The target is the Tetratrico peptide repeat group 5 domain-containing protein from Cellulomonas.

Target sequence: MTDERSAADADLATARRLLSEGGDDATDAAAEHADRAVQAYLELGDVPAAADVLWFLGRLDDSRGRTDDATRHLREAVEGFVVTHDDRADEVADELFALLRRTGQADRLQEFLTWRLWLVGTMSGEQERTAAAGRRRAP

Starting minibinder sequence: SEEEERKKEAKKMYKALSKKLKRVVKINIAYWIISHGGDEEKALKFAKELREIKKKLMKRFMKENDYVPDKIEDDEEEFEEFVKENLKKQ

Predicted starting complex, target first:
Amino acid sequence: MTDERSAADADLATARRLLSEGGDDATDAAAEHADRAVQAYLELGDVPAAADVLWFLGRLDDSRGRTDDATRHLREAVEGFVVTHDDRADEVADELFALLRRTGQADRLQEFLTWRLWLVGTMSGEQERTAAAGRRRAP
Amino acid sequence: SEEEERKKEAKKMYKALSKKLKRVVKINIAYWIISHGGDEEKALKFAKELREIKKKLMKRFMKENDYVPDKIEDDEEEFEEFVKENLKKQ
Repeated sequence: MTDERSAADADLATARRLLSEGGDDATDAAAEHADRAVQAYLELGDVPAAADVLWFLGRLDDSRGRTDDATRHLREAVEGFVVTHDDRADEVADELFALLRRTGQADRLQEFLTWRLWLVGTMSGEQERTAAAGRRRAP
Repeated sequence: SEEEERKKEAKKMYKALSKKLKRVVKINIAYWIISHGGDEEKALKFAKELREIKKKLMKRFMKENDYVPDKIEDDEEEFEEFVKENLKKQ
């Protein structure tokens, strides 16, 4: 477990370093390292870490003009942060909104807004039930 | 009693969920206005759609938690006023 986390952390660090160097080959390699980090964090059950790497991938895809991939990765990051009640969900959602607006995807933008309301509402309801159940456990 | 404590907790959860969803609806209204322009009639129509979704989510909470609030909130005026306020900022 510690070794698997260290490898995931190293892949993410490598991806960030490669992106700062620039160029098409470095960017492709950065995406490959980020993909490995996402899979590793998911296998470790670290959903916030996986969502953070998906956020990075979304930005990387956007910079490469791969709008559908960017949209998918940003939406997955929003979901990961919402289901774990991480406040970063709002920042990623703002970036996805900006992407959809910038690329003229008004229908997808409206769909994203309604999807987000359903997702937040569903996950907030589940969070309250879990917390209430824990508070009612008898000694 | 246990039932009194359950109802107090459900009321707290209900209020927290309603407040959180109102915030999301308002954020969504603001985003929609920015991306679709300042047509008040269309913005009010979208706000109504979001209000209906929130209403369904609150009803789901009530069923899943066997809880009925003393007064069911009607957010119509609040969201309509928010639409108008946001259109003035454009």

Every structure and binding outcome here is a computed prediction, with no experimental measurement behind it.

## Round 1: Position 46

Predicted binding to the target, given F to W at position 46 of the binder, drops. F46, on the binder's second helix, rests against target Q110, L113 and T114, while the tryptophan variant has no reliable bound structure. The larger ring may not fit. The starting design remains the incumbent, the best so far and the base for the next substitution.

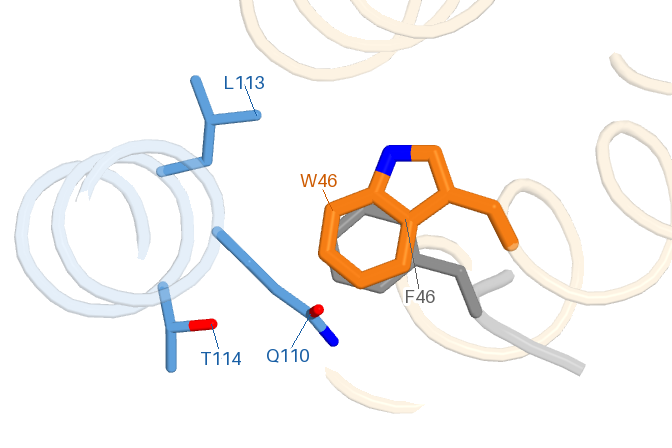
F to W at position 46, with the old side chain gray, the new one orange, and target Q110, L113 and T114 blue. Each close-up shows one of several predicted models, with close polar atoms joined by dashes; the text goes by what most predictions agree on, which may be fewer bonds.

## Round 2: Position 60

If you substitute R to L at position 60, predicted binding goes down. The binder's R60, on the second helix, hydrogen-bonds to target T122. Leucine's side chain cannot make that bond, which may explain why the variant's placement is uncertain. R60 stays.

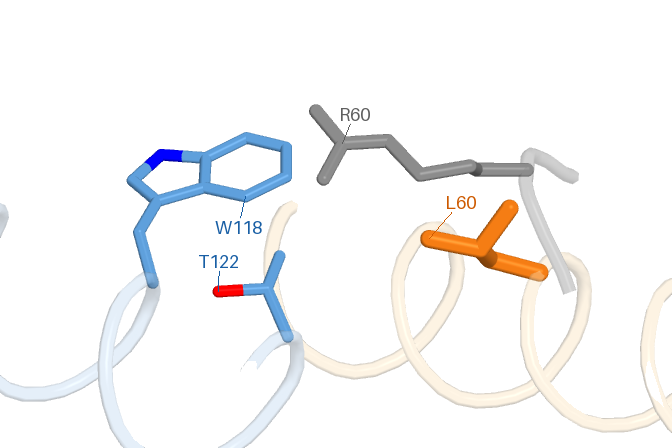
R to L at position 60, beside target W118 and T122.

## Round 3: Position 35

Judged against the incumbent, S to F at position 35 confers greatly improved predicted binding. Serine, on the binder's first helix, only grazes target R101 and L109. Phenylalanine settles against both, along with target F97, G104, Q105 and A106, and probably helps by burying exposed nonpolar surface.

Elsewhere, binder E49 gains a hydrogen bond to target Q110, while binder L21 and F46 lose touch with target G121 and T114, respectively. This variant becomes the incumbent.

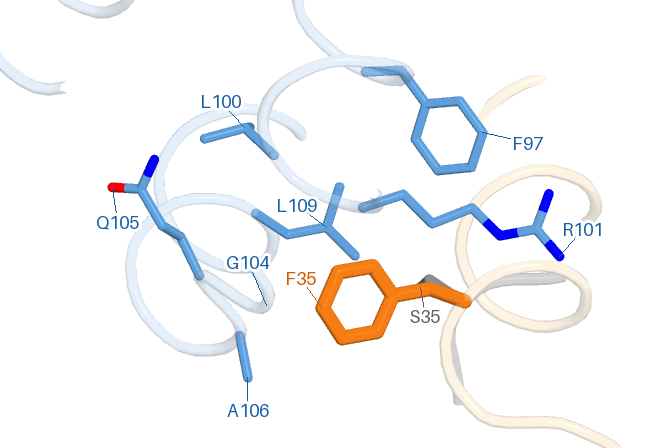
S to F at position 35, among target F97, R101, G104, Q105, A106 and L109.

## Round 4: Position 20

Modelled binding, given K to H at position 20, drops sharply. Both side chains reach from the binder's first helix to target V120, but only lysine hydrogen-bonds to target S124. The shorter, stiffer histidine seems unable to do both jobs, and K20 is kept.

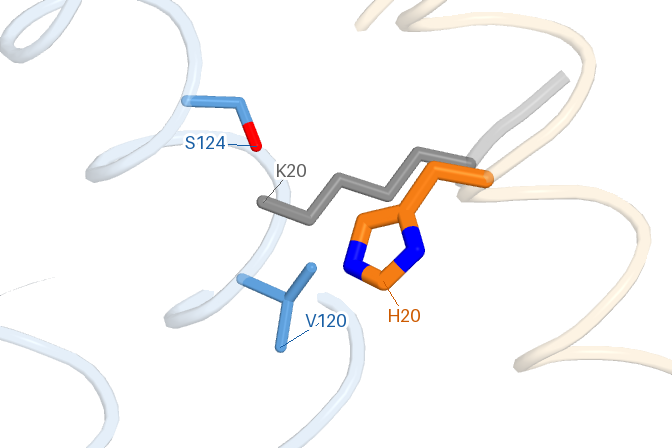
K to H at position 20, near target V120 and S124.

## Round 5: Position 28

If you change N to F at position 28, computed binding goes down. The binder's N28, on the first helix, lies against target L113 and hydrogen-bonds to its backbone. Phenylalanine touches target L113, R116 and L117 but gives up that bond, and binder K20 slips off target V120. The wider contact apparently cannot repay those losses, so N28 stays.

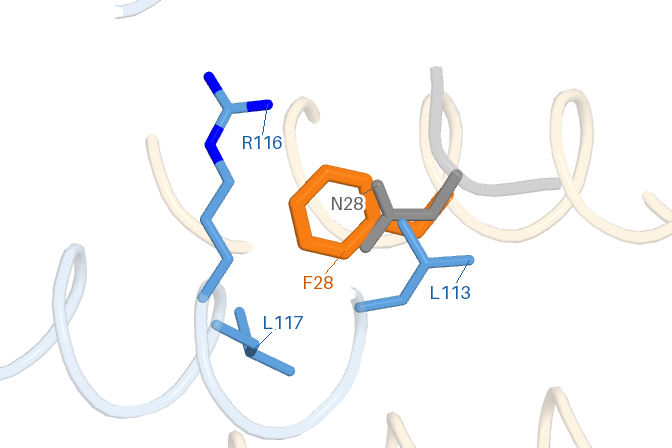
N to F at position 28, with target L113, R116 and L117.

## Round 6: Position 57

Against the incumbent, L to D at position 57 confers much weaker predicted binding. The binder's L57, on the second helix, nestles against target L117, W118 and G121. Aspartate yields no dependable pose, plausibly because burying a charge on this hydrophobic patch is costly. The incumbent stands.

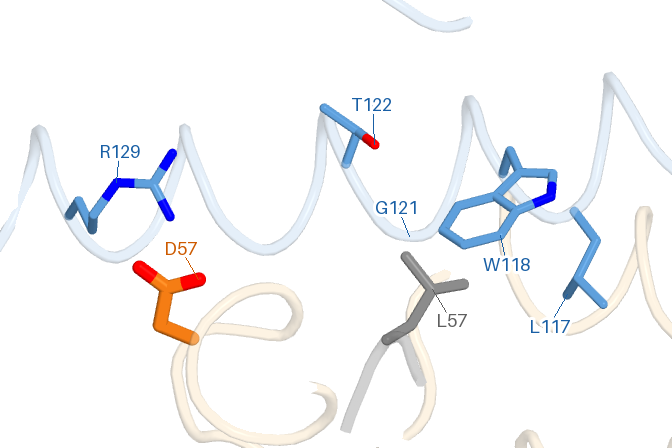
L to D at position 57, laid onto the earlier design's pose beside target L117, W118 and G121.

## Round 7: Position 31

Predicted binding, given Y to I at position 31, falls steeply. From the binder's first helix, Y31 hydrogen-bonds to target D94 and presses against target F97 and L113. Isoleucine has neither the hydroxyl nor the ring, a likely reason the variant cannot be placed with confidence. Y31 stays.

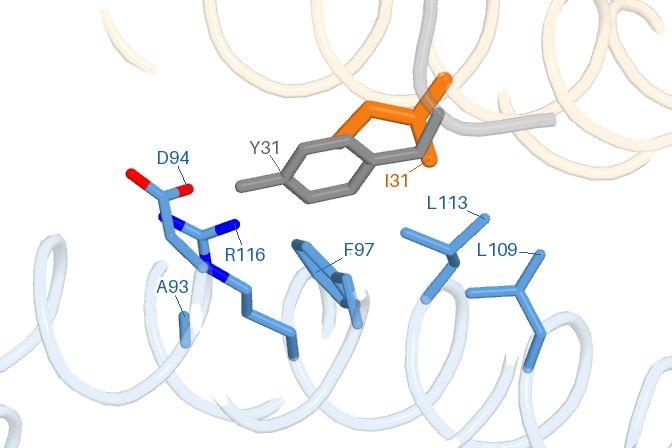
Y to I at position 31, near target D94, F97 and L113.

## Round 8: Position 53

If you substitute I to W at position 53, expected binding goes far down. The binder's I53, on the second helix, fits against target T114, L117 and W118. With tryptophan no convincing complex emerges, which suggests the site is too tight for a double ring. I53 is retained.

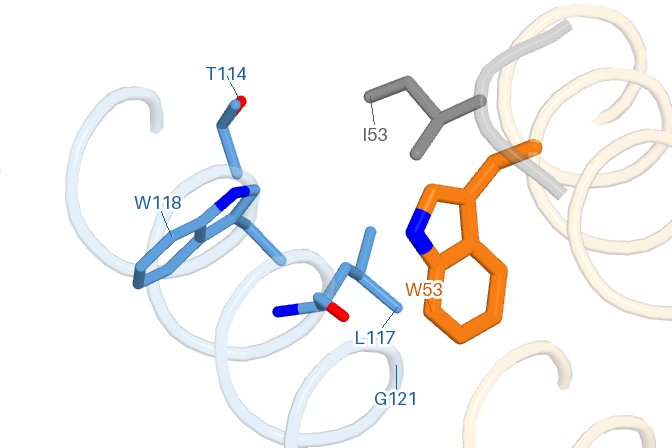
I to W at position 53, with target T114, L117, W118 and G121.

## Round 9: Position 31

Judged against the incumbent, Y to S at position 31 confers greatly diminished predicted binding. The bound arrangement again becomes uncertain. Serine has a hydroxyl, but is probably too short to reach target D94 or cover target F97 and L113. Taken with isoleucine, this suggests that neither a hydroxyl nor hydrophobic bulk alone replaces tyrosine, which stays.

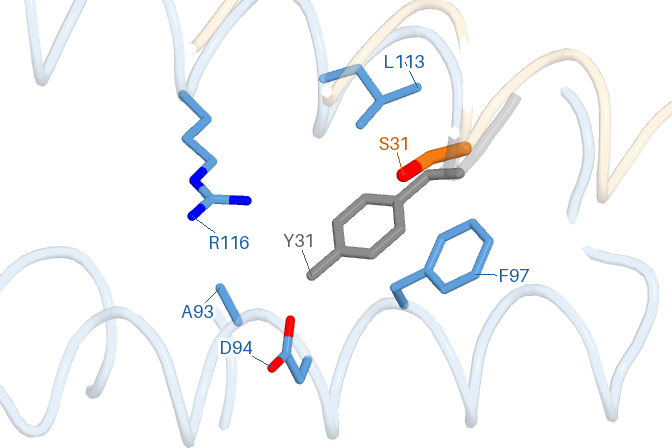
Y to S at position 31, beside target D94, F97 and L113.

## Round 10: Position 9

Computed binding, given E to G at position 9, stays about level. The binder's E9, early in the first helix, forms a salt bridge with target R135, while glycine makes no lasting contact. Charge pairs at an interface's edge compete with water, so this one may be worth little. The incumbent keeps E9.

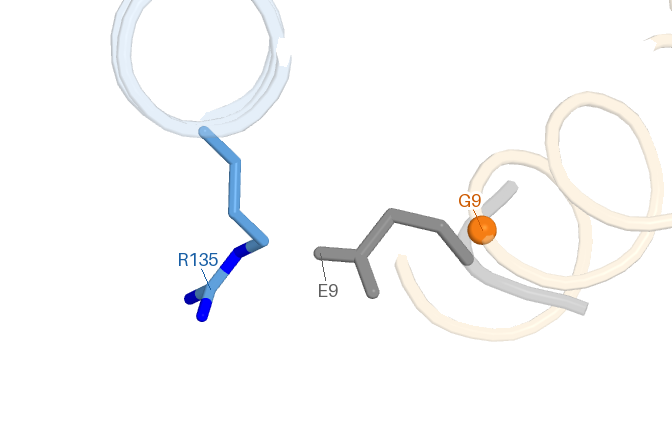
E to G at position 9, opposite target R135.

## Round 11: Position 46

If you change F to Y at position 46, predicted binding goes down sharply. The incumbent's F46 leans on target Q110 and L113, and adding just a hydroxyl leaves no trustworthy pose. As with tryptophan, space may be short, and burying a polar group could add to the cost. F46 stays.

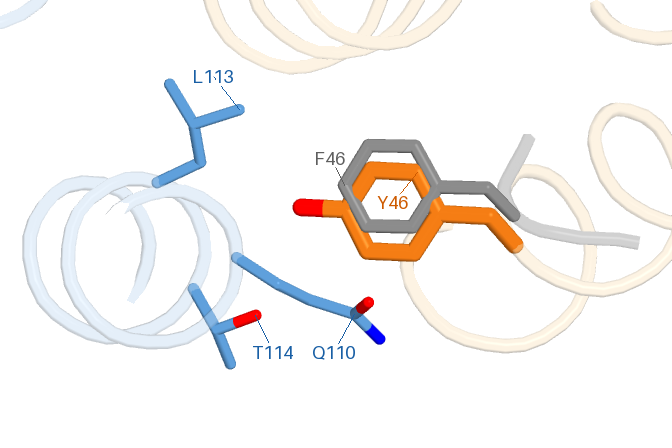
F to Y at position 46, with target Q110, L113 and T114.

## Round 12: Position 27

Compared with the incumbent, I to K at position 27 confers much stronger predicted binding. Isoleucine, on the binder's first helix, merely brushes target R116. Lysine forms a salt bridge with target D94, which is also the partner of binder Y31. That attraction appears to outweigh sitting near the positive charge of target R116, and the variant becomes the incumbent.

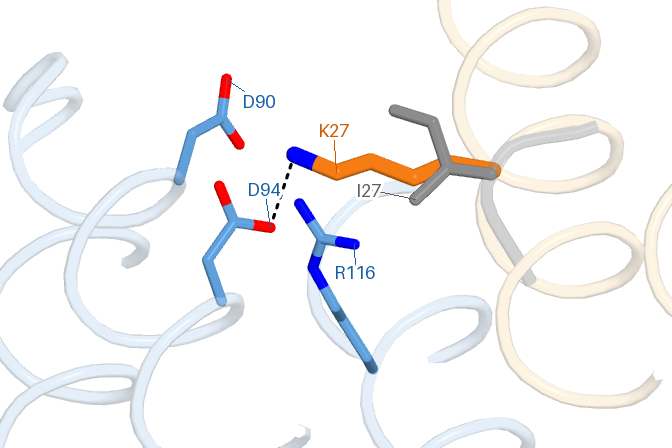
I to K at position 27, near target D90, D94 and R116.

## Round 13: Position 50

Modelled binding, given L to Q at position 50, rises. On the binder's second helix, leucine and glutamine both lie against target L117, so the contacts do not explain the gain. Q50 joins F35 and K27 in the new incumbent.

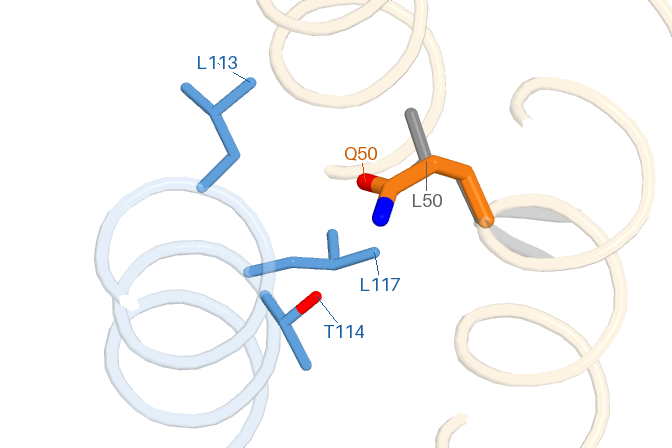
L to Q at position 50, beside target L113, T114 and L117.

## Round 14: Position 16

If you substitute A to T at position 16, predicted binding more or less stays put. Alanine, on the binder's first helix, hardly reaches target E128, while threonine makes fuller contact. Touching a flexible, charged side chain probably buys little, and the substitution is not carried forward.

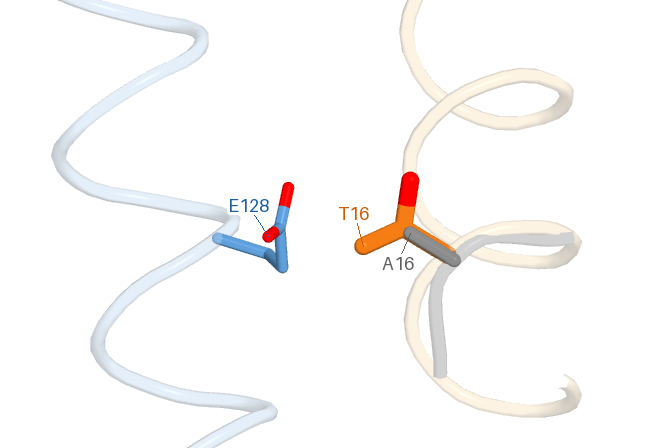
A to T at position 16, next to target E128.

## Round 15: Position 32

Against the incumbent, W to N at position 32 confers far weaker computed binding. The binder's W32, on the first helix, now only skims target Q110 and L113. Asparagine keeps a faint touch on the latter, and binder K27 sits near the like-charged target R116 again. These shifts hardly explain so large a loss, though the ring might support the binder's own fold. W32 stays.

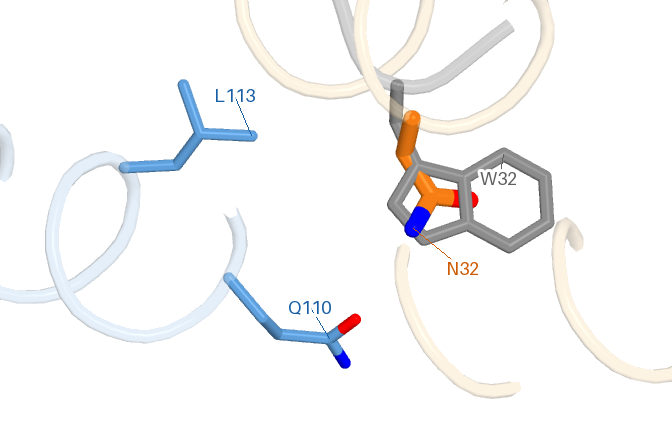
W to N at position 32, with target Q110 and L113.

## Round 16: Position 64

Predicted binding, given E to R at position 64, stays roughly level. A salt bridge from the binder's second helix to target R129 gives way to neighbouring positive charges, and binder E9 loses its bridge to target R135. This end of the interface seems tolerant of charge changes. The incumbent keeps E64.

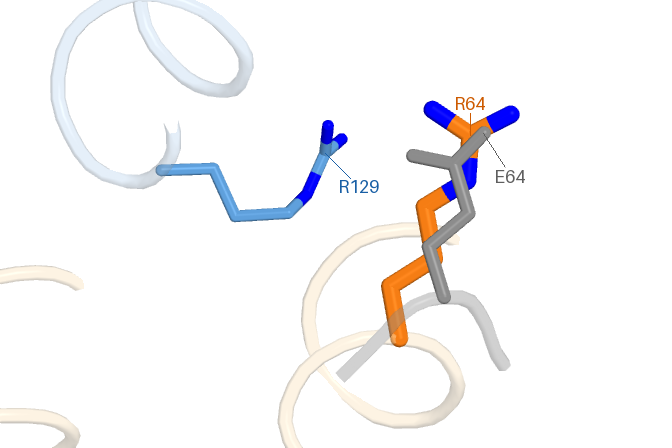
E to R at position 64, opposite target R129.

## Round 17: Position 57

If you change L to V at position 57, expected binding goes down. Valine still meets target W118 and G121 but loses target L117, and the bridge from binder E9 to target R135 also disappears. Read alongside aspartate, this suggests the site needs both nonpolar character and reach. L57 stays.

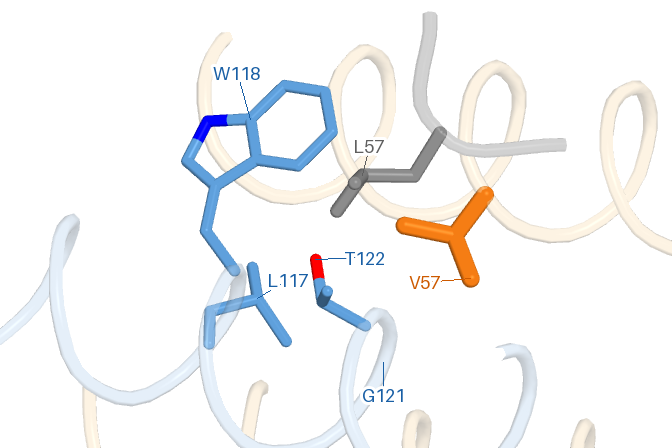
L to V at position 57, among target L117, W118 and G121.

## Round 18: Position 46

Judged against the incumbent, F to L at position 46 confers essentially no change in predicted binding. Phenylalanine rests on target Q110 and L113, whereas leucine only grazes the latter. Binder R60 also loses its hydrogen bond to target T122. New contacts may compensate, as binder W32 meets target L109 and Q110, and binder L21 meets target L117. The position seems to accept a smaller side chain more readily than a larger one. The incumbent keeps F46.

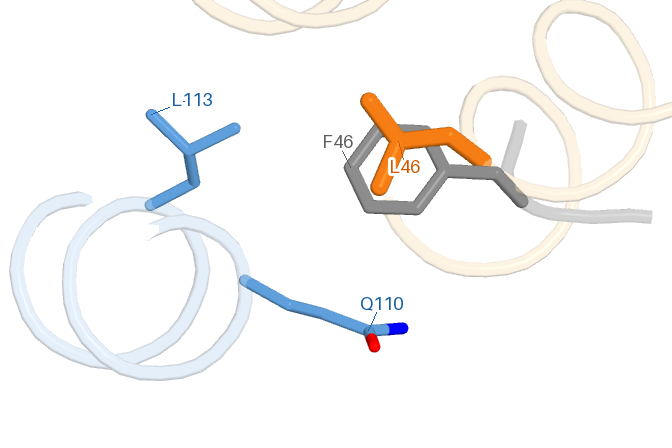
F to L at position 46, beside target Q110 and L113.

## What the target wants

The best design combines S to F at position 35, I to K at position 27 and L to Q at position 50, and is predicted to bind far better than the start.

Final sequence: SEEEERKKEAKKMYKALSKKLKRVVKKNIAYWIIFHGGDEEKALKFAKEQREIKKKLMKRFMKENDYVPDKIEDDEEEFEEFVKENLKKQ

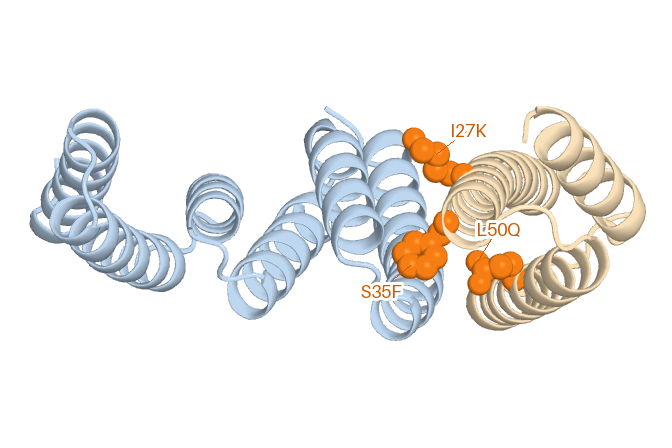
The whole final complex, with the target pale blue, the binder pale orange and the side chains that differ from the start as orange spheres.

On the binder's first helix, the predictions favor phenylalanine at 35 to cover the patch around target F97 and L109, with K27 and Y31 both engaging target D94. They also favor hydrogen bonds from binder K20 to target S124 and from binder N28 to the backbone of target L113, along with tryptophan at 32.

On the second helix, they favor medium-sized hydrophobic side chains, I53 and L57, against target L117 and W118. Binder position 46 takes phenylalanine or leucine, R60 is preferred over leucine, and glutamine beats leucine at 50 for reasons that remain unclear.

The predictions argue against larger rings at binder positions 46 and 53, an acidic or shorter side chain at 57, and giving up a well-placed hydrogen bond for extra bulk. The substitutions tried at the outlying positions 9, 16 and 64 make little predicted difference.